Engineer: The target is a Fur family transcriptional regulator: MTATDATTAWRRRAEERLADAGYRRGGARTTLLDLLDAQRCARTVLEIEEELRAQDRTVGRASIYRVLDELEQLHLVQRIEVGQGIARYERLAPDHHHHHLVCQQCGAVVPFTDDGLERSIDRLSQAAGFEITGHDVVLHGRCAACRAAA

The starting binder is this minibinder: MDRLRARLRRLARSSSPENRELGRLLLQLIDAYEQGDDEQEEAVFEEARSLKSENRHLFWEILEAAEDIDDRDMDEYYARQLDRAFARINESQ

The two are predicted to dock like this:
């Protein structure tokens, strides 16, 4: 129930923010929203293009980049740099956020949450007297698989 | 595609630094696409994120029109969209 509700809420928010920003409903935007709403892990543009092609849905690569850029500017999608000029994209859930571990060797992106980290961020906010309106934590290192191969 | 490249080469020689950058990025993107160089393609898209808002929108508009101009049923429409985009570039001088 919670995952379905969060997915529906994200899709409604995305359409609302796009409309408020003056973007028209279009085939490419609708298609990308559908894919991102169903997506479970961060994907590169090439992976998105391949998945759409496998579903017989045609969206040009330039349109994919354009829509992702629009969504990122509206804080609906997070762009996660994974090295060598490659980025992965995933939807930003409004009522549940998570952070990312990025493997610098293989490019794997692993979502995580940690209550202790959130408490530390809250403590820093209070100590600095800074109103924190958002945060994105990306930790770079090596994944278990790459460490095991060493 | 030859006609688009010629227009972009002229843009890359513009007296406007912003228009020169726009033309250079679009030419680099077309080259990367034709060579199958996915890393260069992504690098160009990343660099385009630093364009000023108007030129960033023109970057995407030109690419969208160029991609769709190969659609046989819509050739005339998308050719007009390319002409409008370049006219707006010239008006911003």

Analyst: None of these binders has been made or tested; all structures and outcomes are predictions.

Engineer: What do D38E and E41D do in the binder's third helix?

Analyst: The predicted effect is neutral, so the starting design remains the template. Both positions still form salt bridges with target R61, and 38 still rests against target L46. These acids apparently tolerate a small change in length.

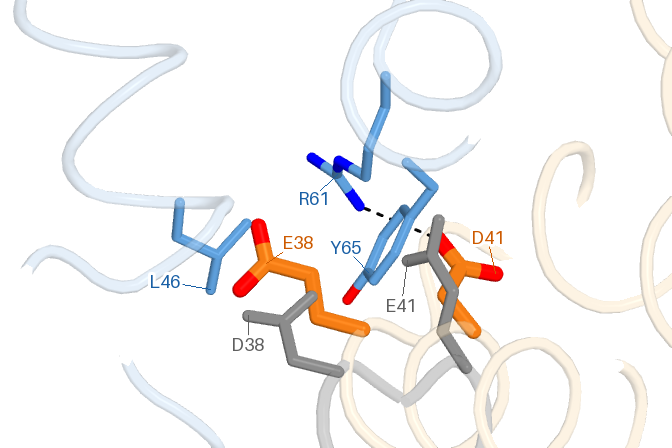
D38E and E41D near target L46, R61 and Y65, with old side chains gray, new ones orange and target residues blue. These views use one predicted model apiece and draw its polar contacts as dashes; the text goes by what most predictions agree on, which may be fewer bonds.

Engineer: What about F45Y in helix 3 with W60F in helix 4?

Analyst: This design is far more likely to bind, by the model, and becomes the template. Both rings still lie against target Y65. F60 keeps tryptophan's contacts with target R66 and D69, minus the hydrogen bond to D69. Binder E64 now reaches target A62 and hydrogen-bonds to S63. The smaller ring may let helix 4 settle better, but neither mutation is tried alone.

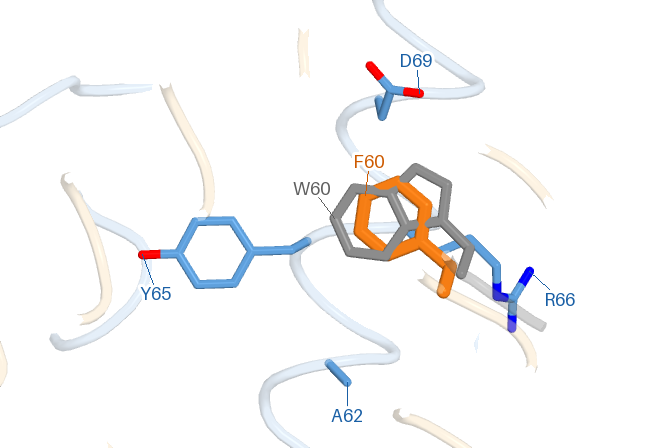
W60F with target A62, Y65, R66 and D69.

Engineer: And Y45E?

Analyst: It comes out far behind in the prediction, with no reliable placement on the target. Glutamate removes the ring that lay against target Y65, suggesting that this spot needs a broad packing surface.

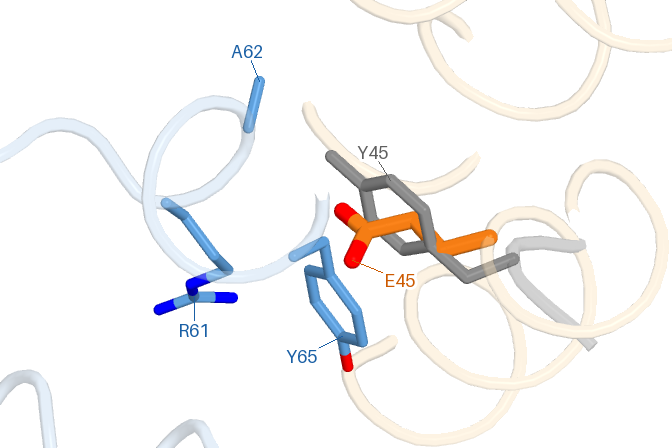
Y45E overlaid on the template's pose, with target R61, A62 and Y65.

Engineer: Suppose we combine D38A, E41P, E42K and L63N.

Analyst: The predicted effect is strongly negative, and the binding pose becomes uncertain. Both acids that paired with target R61 disappear, and proline can disrupt helix 3. Binder E42 had touched target G85 and I86, while binder L63 only grazed A62. No single mutation can be blamed.

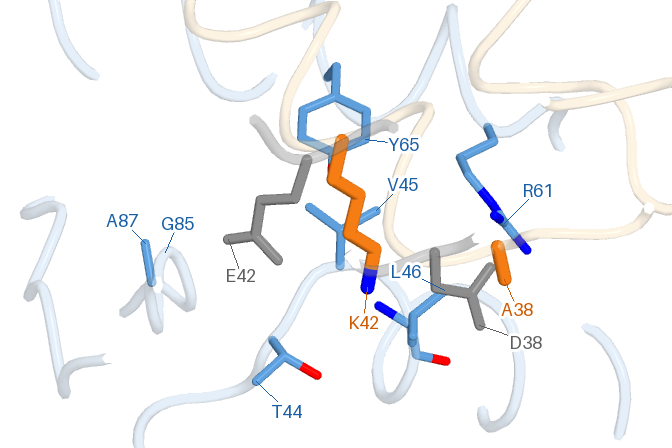
E42K and D38A overlaid on the template's pose, near target L46, R61, Y65 and G85.

Engineer: How do E64W and E67Y fare in helix 4?

Analyst: The binder is much less likely to bind, by the model, which finds no dependable pose. Binder E64 had a hydrogen bond to target S63 and a salt bridge to R66, while E67 hydrogen-bonded to the target backbone at R61 and A62. Bulky rings probably suit this polar patch poorly.

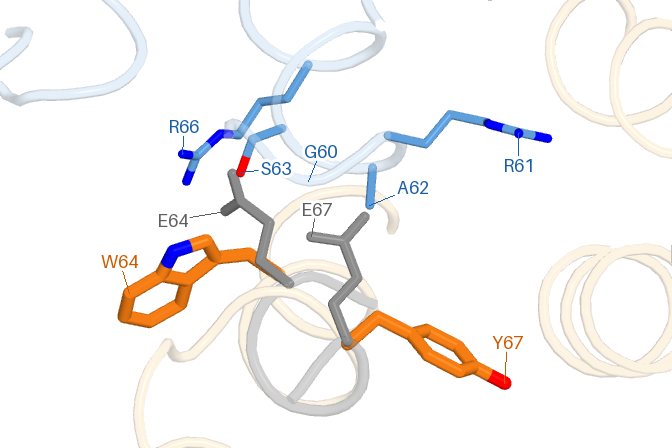
E64W and E67Y with target R61, A62, S63 and R66.

Engineer: What about E64M alone?

Analyst: That comes out behind in the prediction. Methionine still touches target S63 and R66, but loses the hydrogen bond, the salt bridge and the contact with A62. Packing alone seems unable to replace the carboxylate.

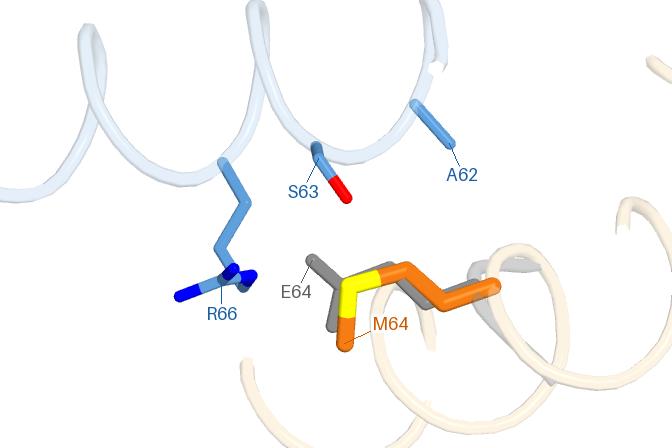
E64M with target A62, S63 and R66.

Engineer: And F60W with E64Y?

Analyst: The predicted effect is heavily negative, leaving no trustworthy pose. Tryptophan returns where phenylalanine met target Y65, R66 and D69, and tyrosine removes the charge paired with R66. The starting design docked with W60, so position 64 may contribute, though the effects aren't separated.

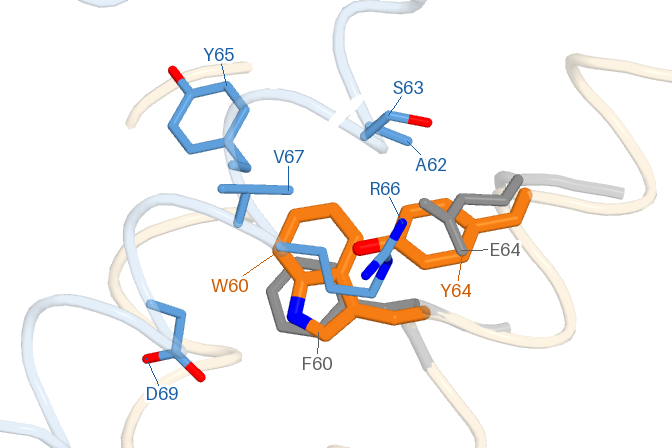
F60W and E64Y overlaid on the template's pose, near target S63, Y65, R66 and D69.

Engineer: What happens with E61D in helix 4?

Analyst: It comes out ahead in the prediction and is the new template. The glutamate had no lasting target contact, whereas aspartate forms a salt bridge with target R66. Binder H57 also gains a backbone hydrogen bond with R66. The shorter side chain seems to position the same charge better.

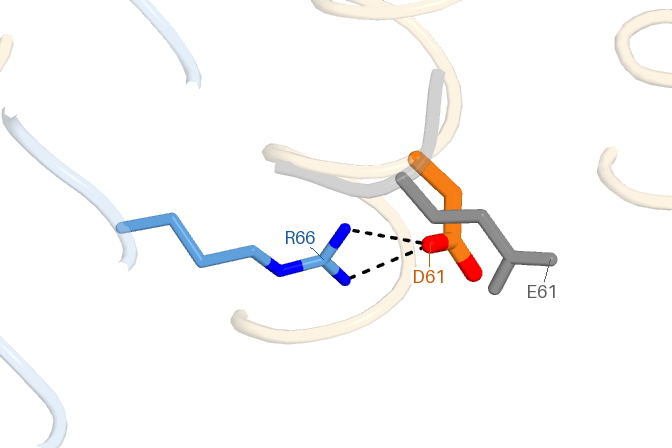
E61D with target R66.

Engineer: How about E54Q and H57N, in the same helix?

Analyst: The prediction is about level, so the template stays. Position 54 has no regular target contact either way, and N57 keeps the backbone hydrogen bond with target R66. Elsewhere, binder E42 gains bonds to target Y65 and R79 while D38 loses its salt bridge to R61, changes that may offset each other.

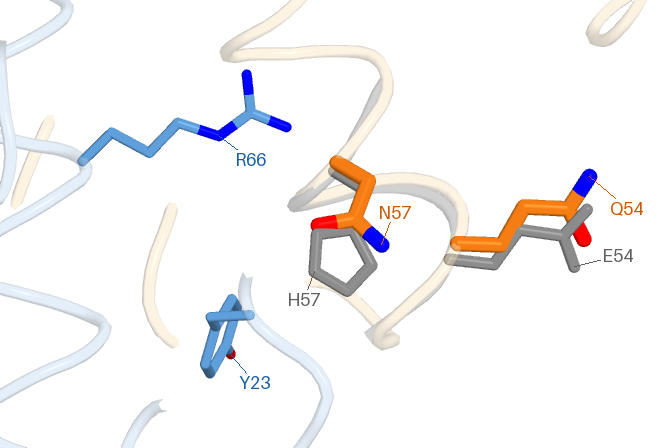
H57N and E54Q with target Y23 and R66.

Engineer: What do I30V, E41Q, E42T and A79V do together?

Analyst: The design is more likely to bind, by the model, and all four carry forward into the template. Q41 hydrogen-bonds to target R61 in place of the salt bridge, and binder Y45 gains packing against R61 and A62. Position 42 only brushes the target before and after. Binder positions 30 and 79, in helices 2 and 5, make no consistent contact. The fuller fit of Y45 may help, but no one mutation can take the credit.

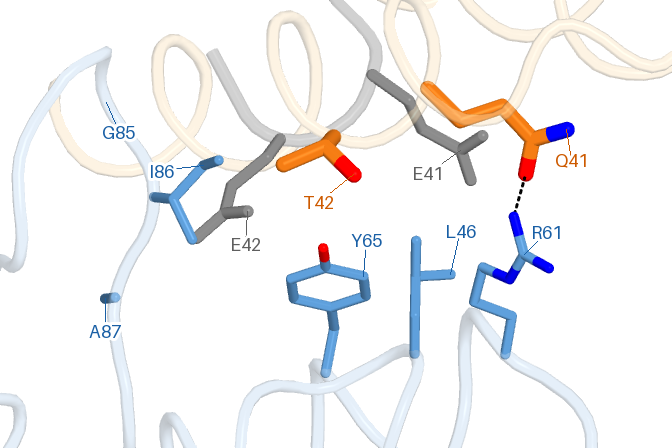
E42T and E41Q near target L46, R61, Y65 and G85.

Engineer: And D38I, Y45F, R49K and D61L?

Analyst: They fall far behind in the prediction, with no convincing pose. The mutations remove the acids paired with target R61 and R66, along with the Y45 hydroxyl, the likely source of a hydrogen bond to the backbone of target A62. Lysine keeps the charge of binder R49 but may not reproduce its pairing with target E72. Any of these could matter.

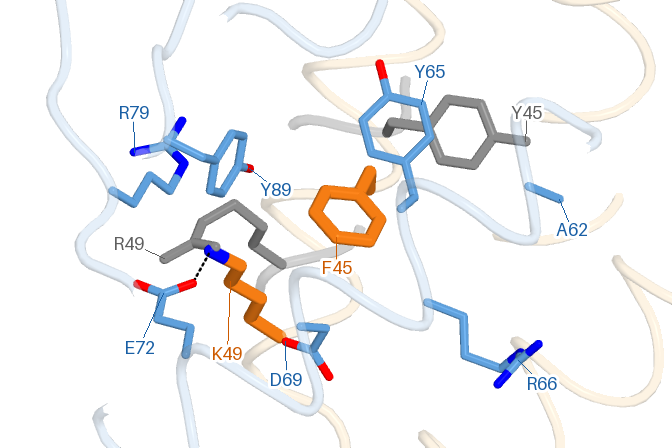
R49K and Y45F near target A62, Y65, E72 and R79.

Engineer: What does Q41M do?

Analyst: Its predicted effect is sharply negative. Methionine lies against target R61 but gives up glutamine's hydrogen bond. Binder F60 and E64 gain contacts with target R66 and A62, respectively, yet these don't compensate. R61 appears to need a polar partner here.

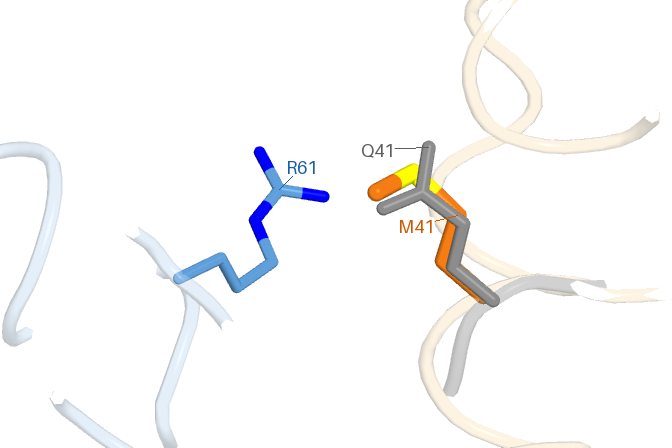
Q41M with target R61.

Engineer: And H57N by itself?

Analyst: The binder is about as likely to bind, by the model, so the template keeps histidine. The backbone hydrogen bond with target R66 survives, as it plausibly depends little on the side chain. Binder E64 loses some packing against R66 at no evident cost.

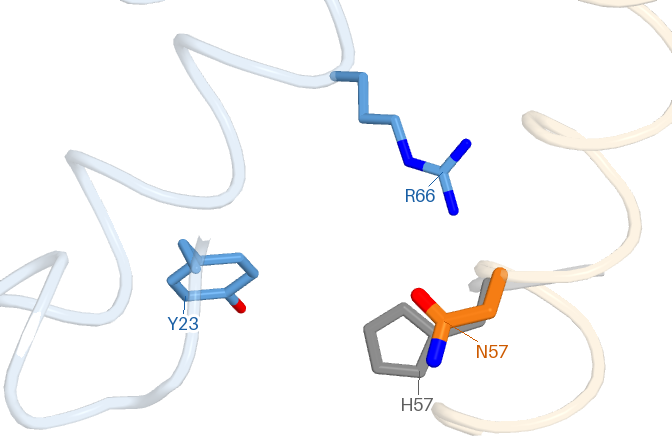
H57N with target Y23 and R66.

Engineer: What about E46Q, R56Q, D61N and E64H?

Analyst: The design is far less likely to bind, by the model, and its placement is unresolved. The mutations remove the charges behind salt bridges from binder E46 to target R79, from R56 to target D69, and from D61 and E64 to target R66. Polarity alone seems insufficient for this group, though individual shares are unknown.

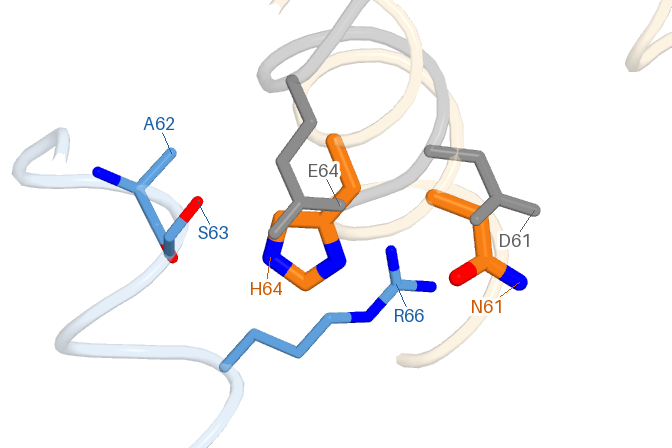
E64H and D61N overlaid on the template's pose, with target A62, S63 and R66.

Engineer: How does Q41I fare?

Analyst: It lands far behind in the prediction. Isoleucine hardly reaches target R61 and cannot hydrogen-bond through its side chain. As with methionine, a new backbone hydrogen bond between binder F60 and target R66 doesn't make up the loss.

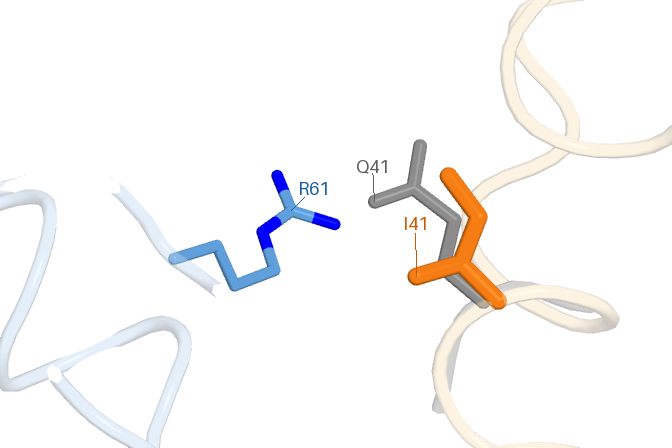
Q41I with target R61.

Engineer: And R49S, in helix 3?

Analyst: The predicted effect is large and negative. Arginine paired with target E72 and lay against R79 despite their like charges. Serine touches target Y65 and hydrogen-bonds to R79, but the E72 salt bridge goes and the binder shifts. Binder T42 and E46 find new contacts, while D38 and Q41 lose their bonds to target R61. The long arginine probably helps hold helix 3 in register.

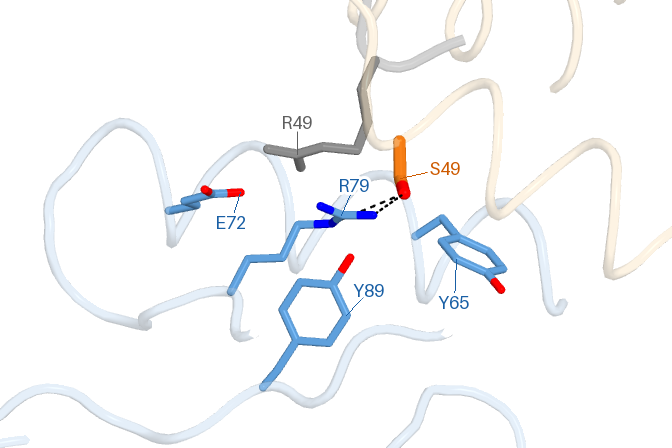
R49S with target Y65, E72, R79 and Y89.

Engineer: Which design is best overall?

Analyst: The template carrying I30V, E41Q, E42T, F45Y, W60F, E61D and A79V comes out far ahead of the start in the prediction, with a confidently modelled interface.

Its sequence is: MDRLRARLRRLARSSSPENRELGRLLLQLVDAYEQGDDEQQTAVYEEARSLKSENRHLFFDILEAAEDIDDRDMDEYYVRQLDRAFARINESQ

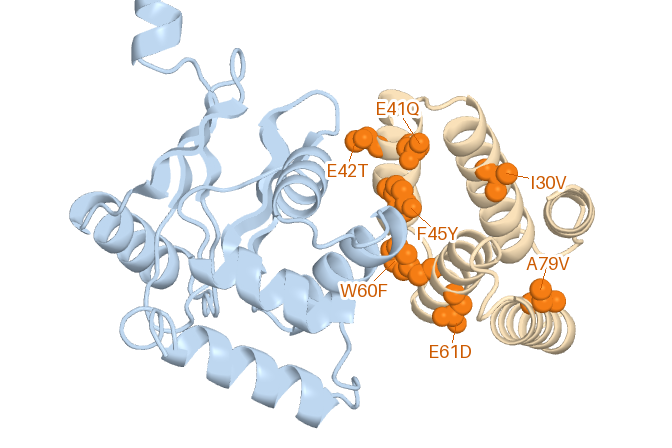
The final complex, with the target pale blue, the binder pale orange and side chains that differ from the start as orange spheres.

Engineer: What does this target want from a binder?

Analyst: The predictions favor aromatic rings at binder positions 45 and 60 against target Y65, with tyrosine and phenylalanine the best pair tried. Around them, they favor matched polar partners: an acid at 38 and glutamine at 41 for target R61, aspartate at 61 and glutamate at 64 for target R66, and arginine at 49 for target E72. The favored design also pairs binder E46 with target R79, R56 with target D69, and E67 with the target backbone at A62, though these are only changed in groups.

Positions 54 and 57 accept the polar swaps tried. The predictions argue against hydrophobic side chains at 41 or 64, glutamate at 45, serine at 49, and stripping several salt bridges at once.